Editing a minibinder against a DUF6314 domain-containing protein

The binder covers a surface of the target, a DUF6314 domain-containing protein, that is built mostly from beta strands, with a few loops alongside. Aromatic and aliphatic side chains lie among charged ones, and one strand offers its backbone for hydrogen bonding.

Target sequence: MSEPWPVPDVLAFLAGRWRTVRCVRDLASGLEGRFEGSTVFDALPEGGLLSRESGAFTWQGVTRPAERTLRYLPGSVPGTADVCFADGRPFHGLDLSSGHHVADHPCAADLYRGEFTVGGPDSFRTVWRVGGPAKDLLLTTDYLRETPDARPTAEASPRSAGSSGPAGP

Starting minibinder, 66 residues long: MRRVRRYRLSYAELRRFLAEFGLSLATVDAFPPGGPVTIHAEDARGRPVRVIVDQDGDRYDVTLEE

Folding the sequences together gives this model.
């Protein structure tokens, strides 16, 4: 793993669309599943981001579409976030100023520990360990920022139609 | 006709509930903890359903949309 990439403003970094690939391993059985999809972080009217993850999860040869939502609210420290469930219940804080963060979330008898690592301006990884009396899971997720389109099809500013080939159609 | 049914289940009850739709707990637990997970599945007759699962402590609020 390369050196973490510092992120002084978590919400500014996360905003936009990310290709999302997750490996889910049940540590008790050794069985694995795979999630492939996208995560979109859109501005909330009251500040912060709404995170919507959607895609397809494959487990033992069965593939199902699935999605979920989180809220990333401005944290008490500038540049940090408070991550909440969709209904506003608190989940964990997030501070990526060093490019790395460890989050813990106890939930009844379960403990959720997440490790966030920023790999560069357009990538980050999360590793969640989910442990409890009935669960022992490892969730490794890679996020790769999707650019709107590397080919400029909607470049409006210099819309040249001259003989010296504008970047038009 | 759309139908919405709501349940509040223990983890063991959730496992049995999901099995009726061909789902395991892994499908719900595949998401890092946080917020409702919506899973698109099928009932026993092959009709599309949405199973929305939201953990609240040691309980699970489940919404079934048919």
């Amino acid at each position: 793993m390369s050196e973490p990439w510092p992120v002084p403003d978590v919400l500014a970094f996360l905003a936009g669309r990310w290709r999302t690939v997750r490996c889910v391993r049940d540590l008790a059985s050794g069985l694995e599943g795979r999630f492939e999809g996208s995560t979109v972080f859109d501005a909330l009217p009251e500040g912060g981001l709404l995170s919507r993850e959607s895609g397809a999860f494959t487990w033992q040869g069965v593939t199902r579409p699935a999605e979920r939502t989180l809220r990333y609210l401005p944290g008490s420290v500038p540049g940090t976030a408070d991550v909440c469930f969709a209904d506003g219940r608190p989940f964990h804080g997030l501070d990526l100023s060093s490019g790395h963060h460890v989050a813990d979330h106890p939930c009844a008898a379960d403990l959720y520990r997440g490790e966030f690592t920023v790999g560069g301006p357009d990538s980050f990884r999360t590793v969640w360990r989910v442990g409890g009396p009935a669960k022992d899971l490892l969730l490794t997720t890679d996020y790769l920022r999707e650019t709107p389109d590397a080919r400029p099809t909607a470049e409006a500013s210099p819309r040249s139609a001259g003989s010296s080939g504008p970047a038009g159609p | 006709m759309r139908r919405v049914r709501r349940y509040r289940l223990s983890y063991a009850e959730l496992r049995r509930f999901l099995a009726e739709f061909g789902l395991s707990l892994a499908t719900v637990d595949a998401f890092p903890p946080g917020g409702p997970v919506t899973i698109h599945a099928e009932d026993a007759r092959g009709r599309p359903v949405r199973v929305i699962v939201d953990q609240d402590g040691d309980r699970y609020d489940v919404t079934l949309e048919e």

Every complex described here is a computed model, and every binding outcome is a prediction drawn from such models, not a measurement. Each round edits the parent sequence, meaning the best design so far, and is compared with it.

1. What does I39L do in the binder's second strand, where isoleucine only grazes target R64, P65 and A66? Predicted affinity falls, and the edit is dropped. Leucine stays marginal to the interface, while binder D29 loses its salt bridge to target K135. The differently branched side chain may shift how the binder sits.

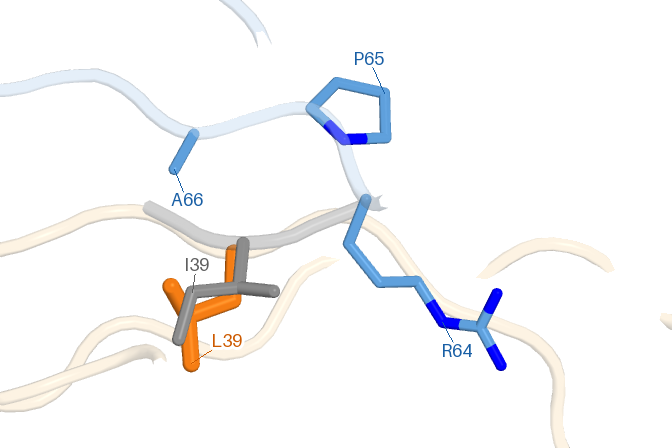
I39L near target R64, P65 and A66, with the old side chain in gray, the new one in orange and target residues in blue. Only one of the repeated predictions is pictured each time, with dashes for its possible hydrogen bonds; the text counts only contacts that most of the models share.

2. Binder T38 rests against target E67 and pairs with it backbone to backbone, so what follows from T38S? Predicted affinity is about unchanged, and the parent sequence stays. Serine keeps both interactions and adds a hydrogen bond to E67. Strand pairing uses the main chain, which probably makes threonine's methyl group dispensable.

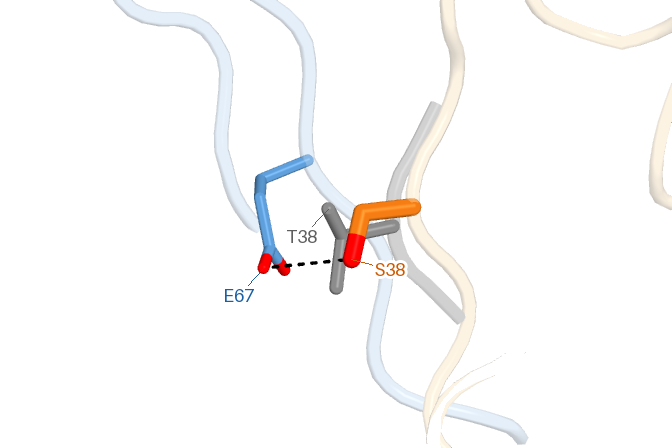
T38S beside target E67.

3. How does F31I+G35T fare in a binder loop where F31 nestles against target F35, E53, A66 and R68, and G35 skims target F85? Predicted affinity falls sharply, and neither edit is kept. Isoleucine only brushes target A66 and L139, while threonine meets target L70, F85 and F91. Losing the ring's broad contact is a plausible cause, though the edits are not tested apart.

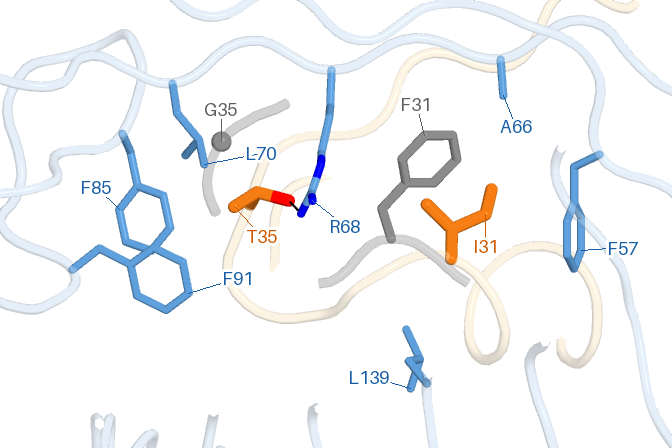
F31I+G35T among target F57, A66, R68, L70, F85, F91 and L139.

4. Binder Y11 lies against target A134 and K135, and binder S24 just reaches target W59, so what comes of Y11E+S24R? A large fall in predicted affinity rules out the pair. Glutamate hardly meets A134, while arginine leans on W59 and hydrogen-bonds to target Q60. Binder P32 loses contact with target R22 and L139, suggesting a disturbed loop, for which either edit could be responsible.

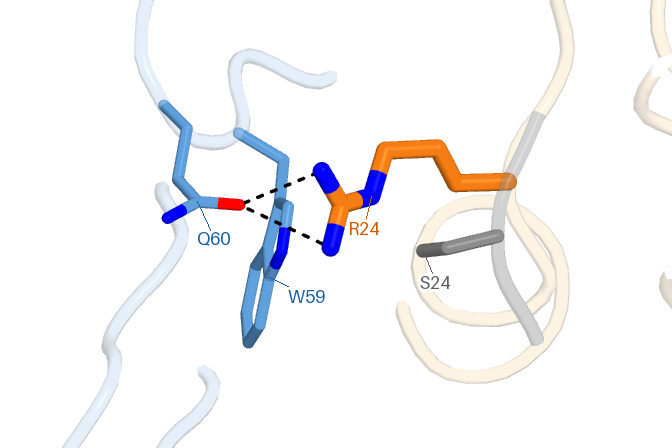
S24R with target W59 and Q60.

5. What happens with R59D, a charge reversal in the binder's fourth strand, where arginine has no lasting contact with the target? Predicted affinity holds about level, and the edit is not adopted. Aspartate finds no steady partner either, although binder D58 gains a hydrogen bond to the backbone of target A109. Position 59 seems too remote for its charge to matter much.

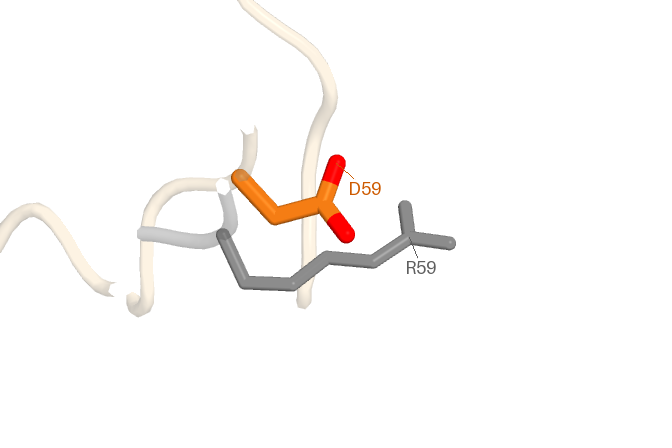
R59D, with no target residue close enough to draw.

6. In the binder's second helix, A30 touches target V24 and F57 and hydrogen-bonds through its backbone to target R22; what does A30P bring? Predicted affinity falls steeply, so alanine stays. Those contacts vanish, leaving proline in faint contact with target L139. Proline lacks an amide hydrogen and restricts the backbone, so it probably distorts this end of the helix.

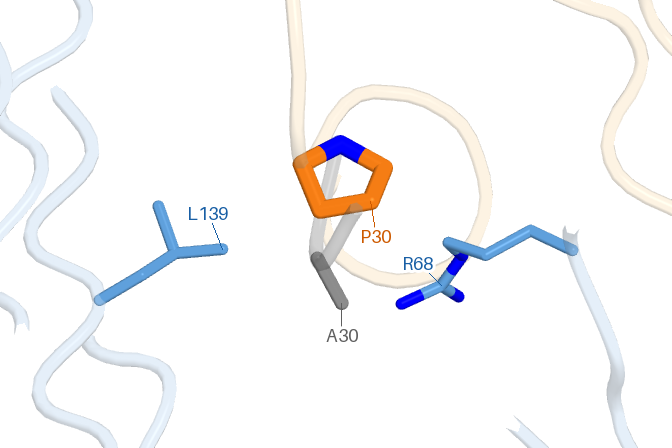
A30P near target R68 and L139, with the old binder laid onto the new pose.

7. What is the effect of Q55R in the binder's third strand, where glutamine contacts target C107 and hydrogen-bonds to target Y112 and, through its backbone, target R89? Predicted affinity rises, and Q55R enters the parent sequence. Arginine retains these interactions and adds a salt bridge to target D110 and a hydrogen bond to the C107 backbone. Its long reach and positive tip apparently gain more than the nearby like charge of target K135 costs.

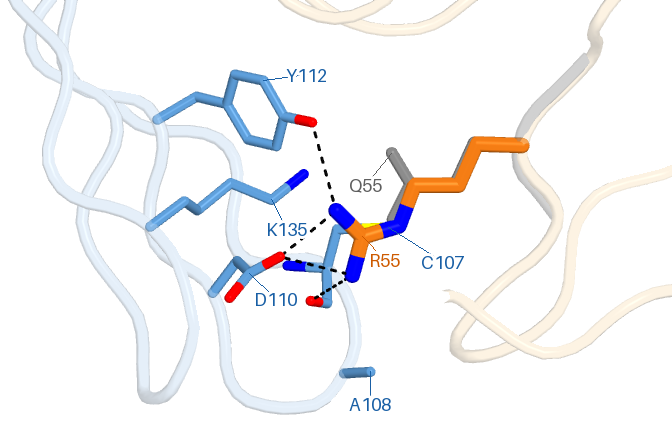
Q55R among target C107, A108, D110, Y112 and K135.

8. How does the design respond to A30F, which puts a ring where alanine meets target R22, V24 and F57? Predicted affinity falls, and the edit is set aside. Phenylalanine keeps the backbone bond to R22 and the F57 contact but trades V24 for target F35 and A66. Binder F31 already uses those residues, so another ring may crowd the site.

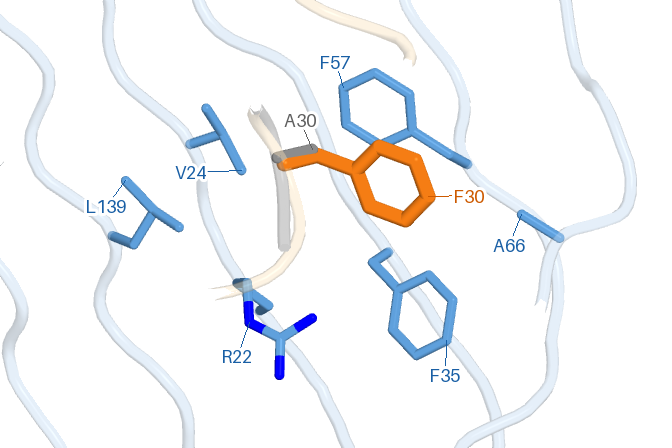
A30F with target R22, V24, F35, F57 and A66.

9. What about A30E+H40Y, which changes that same alanine along with a binder histidine that pairs with the backbone of target P65 and hydrogen-bonds to target E67? The fall in predicted affinity is large, and the pair is discarded. Tyrosine preserves histidine's interactions and also lies against E67. Glutamate still meets target V24 and F57 but loses the backbone bond to target R22. A charge against nonpolar side chains is a likely burden, though this round cannot isolate it.

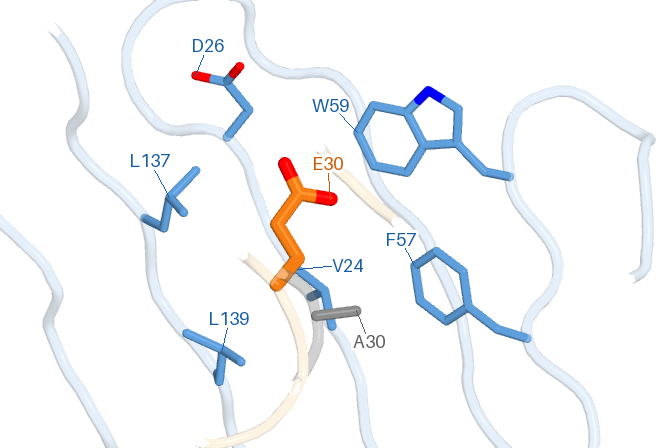
A30E near target V24, D26, F57 and W59.

10. Binder G35 lightly touches target F85, while binder R55 engages target R89, C107, D110 and Y112; where does G35E+R55Y lead? Predicted affinity falls a long way, leaving the parent sequence as it is. Glutamate spreads over target R68, T69, L70, F85 and A86, bonding to the A86 backbone. Tyrosine touches C107 and hydrogen-bonds to D110 but cannot form a salt bridge. That loss, or replacing a flexible loop glycine, could explain the result.

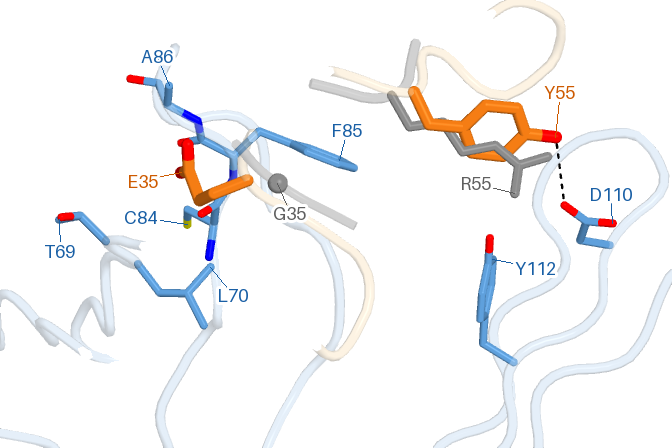
G35E+R55Y with target T69, L70, F85, A86, D110 and Y112.

11. What does R55H do on its own, replacing the arginine that forms a salt bridge with target D110? Predicted affinity falls, so arginine remains. Histidine makes only glancing contact with target D110 and Y112. Shorter and mostly uncharged, it seems unable to reproduce arginine's polar network.

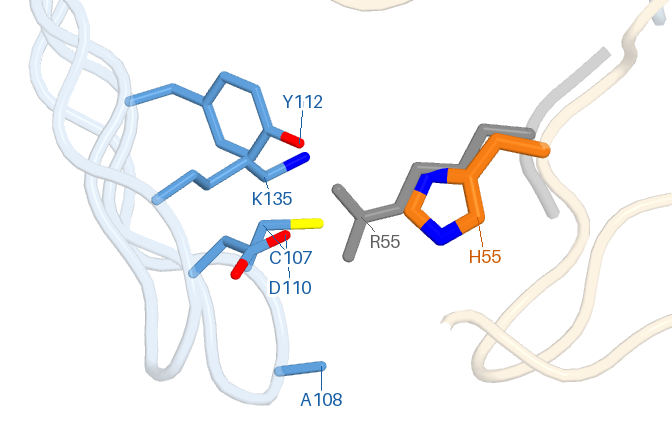
R55H beside target C107, D110, Y112 and K135.

12. With binder Y11 against target A134 and K135, and binder A30 against target V24 and F57, how does Y11F+A30L turn out? Predicted affinity falls, and both edits are left behind. Phenylalanine retains only A134. Leucine keeps the backbone bond to target R22 but swaps V24 for target F35, and binder R55 loses its backbone bond to target R89. Crowding at position 30 would agree with round 8, although Y11F may contribute.

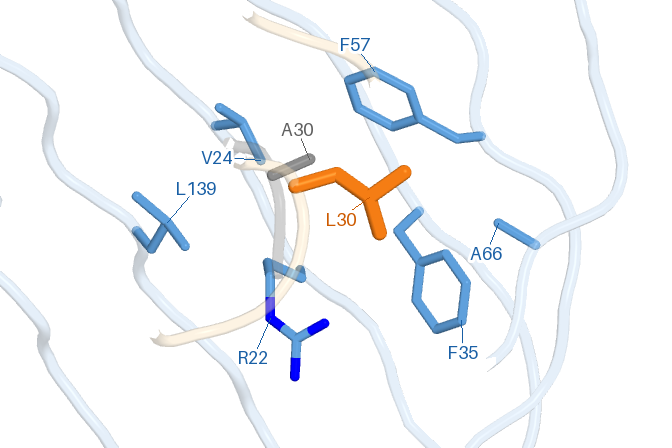
A30L among target R22, V24, F35 and F57.

13. What results from D29P in the binder's second helix, where aspartate forms a salt bridge with target K135 and rests on target L137? Predicted affinity falls heavily, and the edit is rejected. Proline keeps the L137 contact without the salt bridge, and binder P32 parts from target L139. Both the missing charge and strain in the helix are plausible causes.

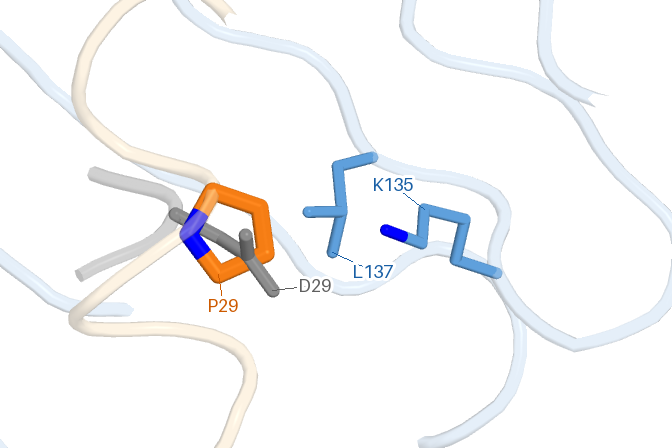
D29P with target K135 and L137.

14. Binder Y11 contacts target A134 and K135, and binder H40 contacts target P65 and E67; what does Y11R+H40D change? Predicted affinity falls, and the parent sequence stands. Arginine brings positive charge close to K135, while aspartate keeps the P65 pairing but loses the hydrogen bond to E67. Binder R55 and Y60 also lose their bonds to target R89 and K135, respectively. Repulsion between like charges may act at either edited site.

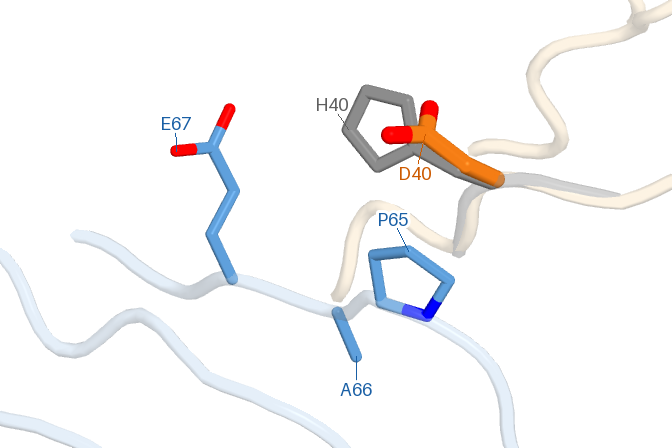
H40D alongside target P65, A66 and E67.

15. What does Y11D+H40Y change, replacing the same tyrosine by target A134 and K135 and the same histidine by target P65 and E67? Predicted affinity rises, and both edits join the parent sequence. Aspartate only grazes K135, though their charges are complementary. The new tyrosine keeps histidine's bonds and lies across both P65 and E67. In the binder's loop, F31 gains a backbone bond to target R68, P33 reaches target H105, and P36 meets target F85. A closer fit along strand and loop may explain the gain, but neither edit can be credited alone. H40Y also appears in round 9, which points further toward A30E as the burden there.

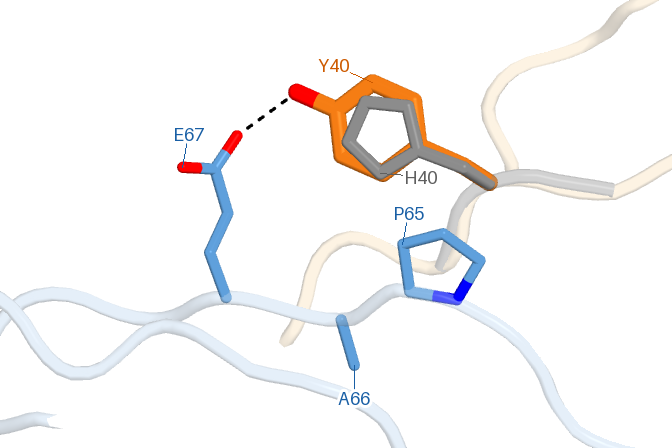
H40Y alongside target P65, A66 and E67.

16. How does F21D+A30W fare, given that binder F21, in the first helix, skims target R64, and binder A30 meets target R22 and F57? Predicted affinity falls sharply, and neither edit survives. Aspartate sits loosely by target V62 and R64. Tryptophan presses against target R22, F35, A66 and L139 but loses the backbone bond to R22, while binder D29 and P32 lose contact with target L137 and L139. Excess bulk at position 30 again fits, though removing F21 could also unsettle the binder's fold.

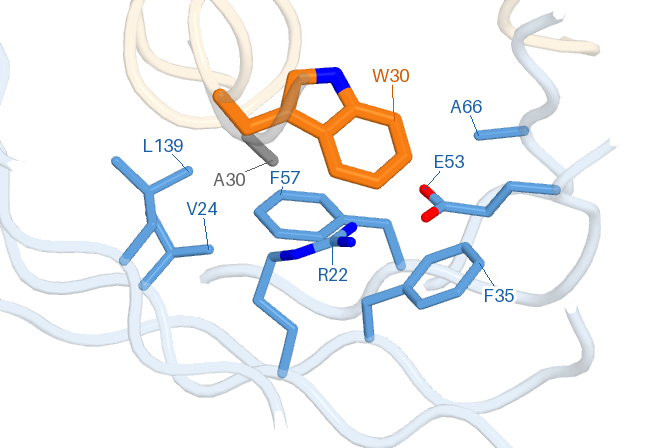
A30W among target R22, F35, F57, A66 and L139.

17. Binder F31 sits against target F35, E53, A66 and R68, with a backbone bond to R68; what follows from F31P? There is a large fall in predicted affinity, so phenylalanine stays. Of those interactions, proline keeps only the backbone bond. Binder A30 loses its bond to target R22, and binder P32 leaves target W128. New backbone bonds form elsewhere but apparently cannot replace the ring, in line with round 3.

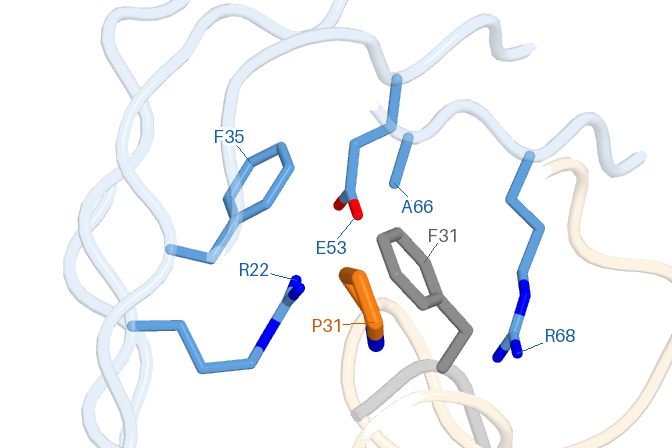
F31P with target R22, F35, E53, A66 and R68.

18. What comes of L23D+R55N, when binder L23, in a loop, just brushes target R64, and binder R55 engages target R89, C107, D110 and Y112? Predicted affinity falls steeply, and the pair is dropped. Aspartate gains a salt bridge to R64, but asparagine has only faint contact with R89 and Y112, and binder F31 loses its backbone bond to target R68. Losing arginine's network probably outweighs the new bridge, though L23D is not tested alone.

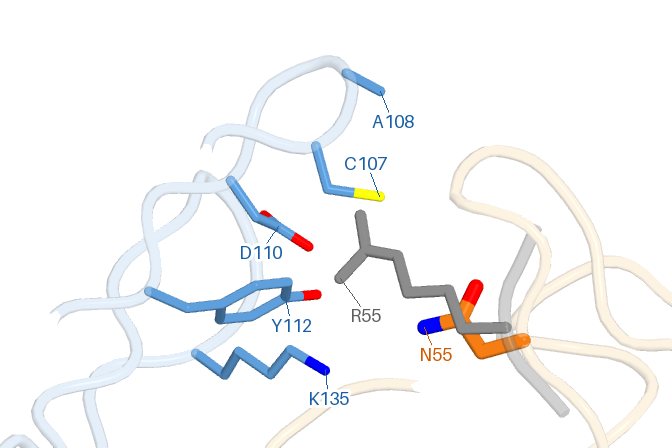
R55N near target C107, D110, Y112 and K135.

19. Binder P33 tucks against target F85, F91, H105 and Y112, and binder T38 pairs with the backbone of target E67; what does P33M+T38N do? Predicted affinity falls, and the parent sequence is retained. Methionine holds only F91, and binder P36 slips off F85, whereas asparagine keeps the strand pairing. Proline's compact, rigid ring probably suits this aromatic patch better, though a cost from T38N cannot be excluded.

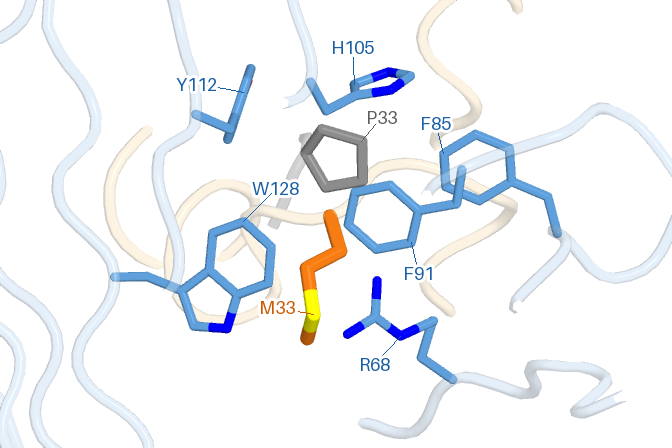
P33M among target F85, F91, H105, Y112 and W128.

The best design overall carries Y11D+H40Y+Q55R, from rounds 7 and 15. Its predicted affinity is far above that of the starting design, and its interface is modelled with confidence.

Final sequence: MRRVRRYRLSDAELRRFLAEFGLSLATVDAFPPGGPVTIYAEDARGRPVRVIVDRDGDRYDVTLEE

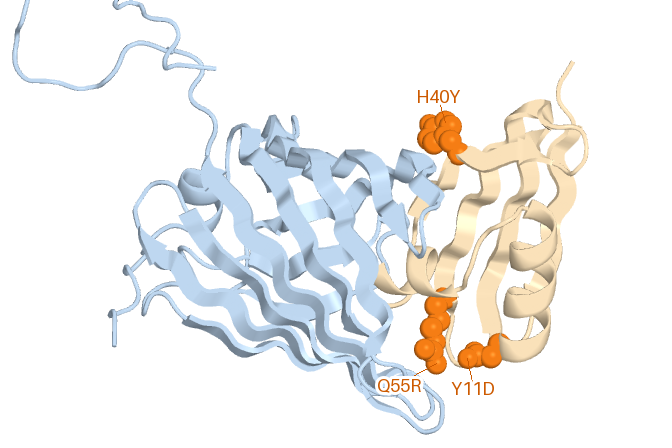
The whole final complex, with the target in pale blue, the binder in pale orange and side chains that differ from the start as orange spheres.

Against this target, the predictions favor a closely fitted helix end and loop at binder positions 29 to 33. That means aspartate at 29 for target K135, a small alanine at 30 beside target F57 and R22, and an aromatic ring at 31 against target F35, E53, A66 and R68. Proline at 32, which is never edited, lies on target W128 and L139, and proline at 33 fits among target F85, F91, H105 and Y112.

On the binder's strands, the predictions favor arginine at 55, reaching target D110 and C107; this is the only gain traced to a single edit. Binder positions 38 and 40 pair with the backbone of target E67 and P65. Threonine or serine serves at 38, and tyrosine at 40 is favored in combination with aspartate at 11.

The models argue against proline at binder positions 29 to 31, bulk or negative charge at 30, removing the ring at 31, and replacing arginine at 55. With less certainty, they also disfavor like charges facing target K135 or E67 from binder positions 11 and 40. Added contacts alone are a poor guide, since several designs gain them while giving up established ones, and their predicted affinity falls.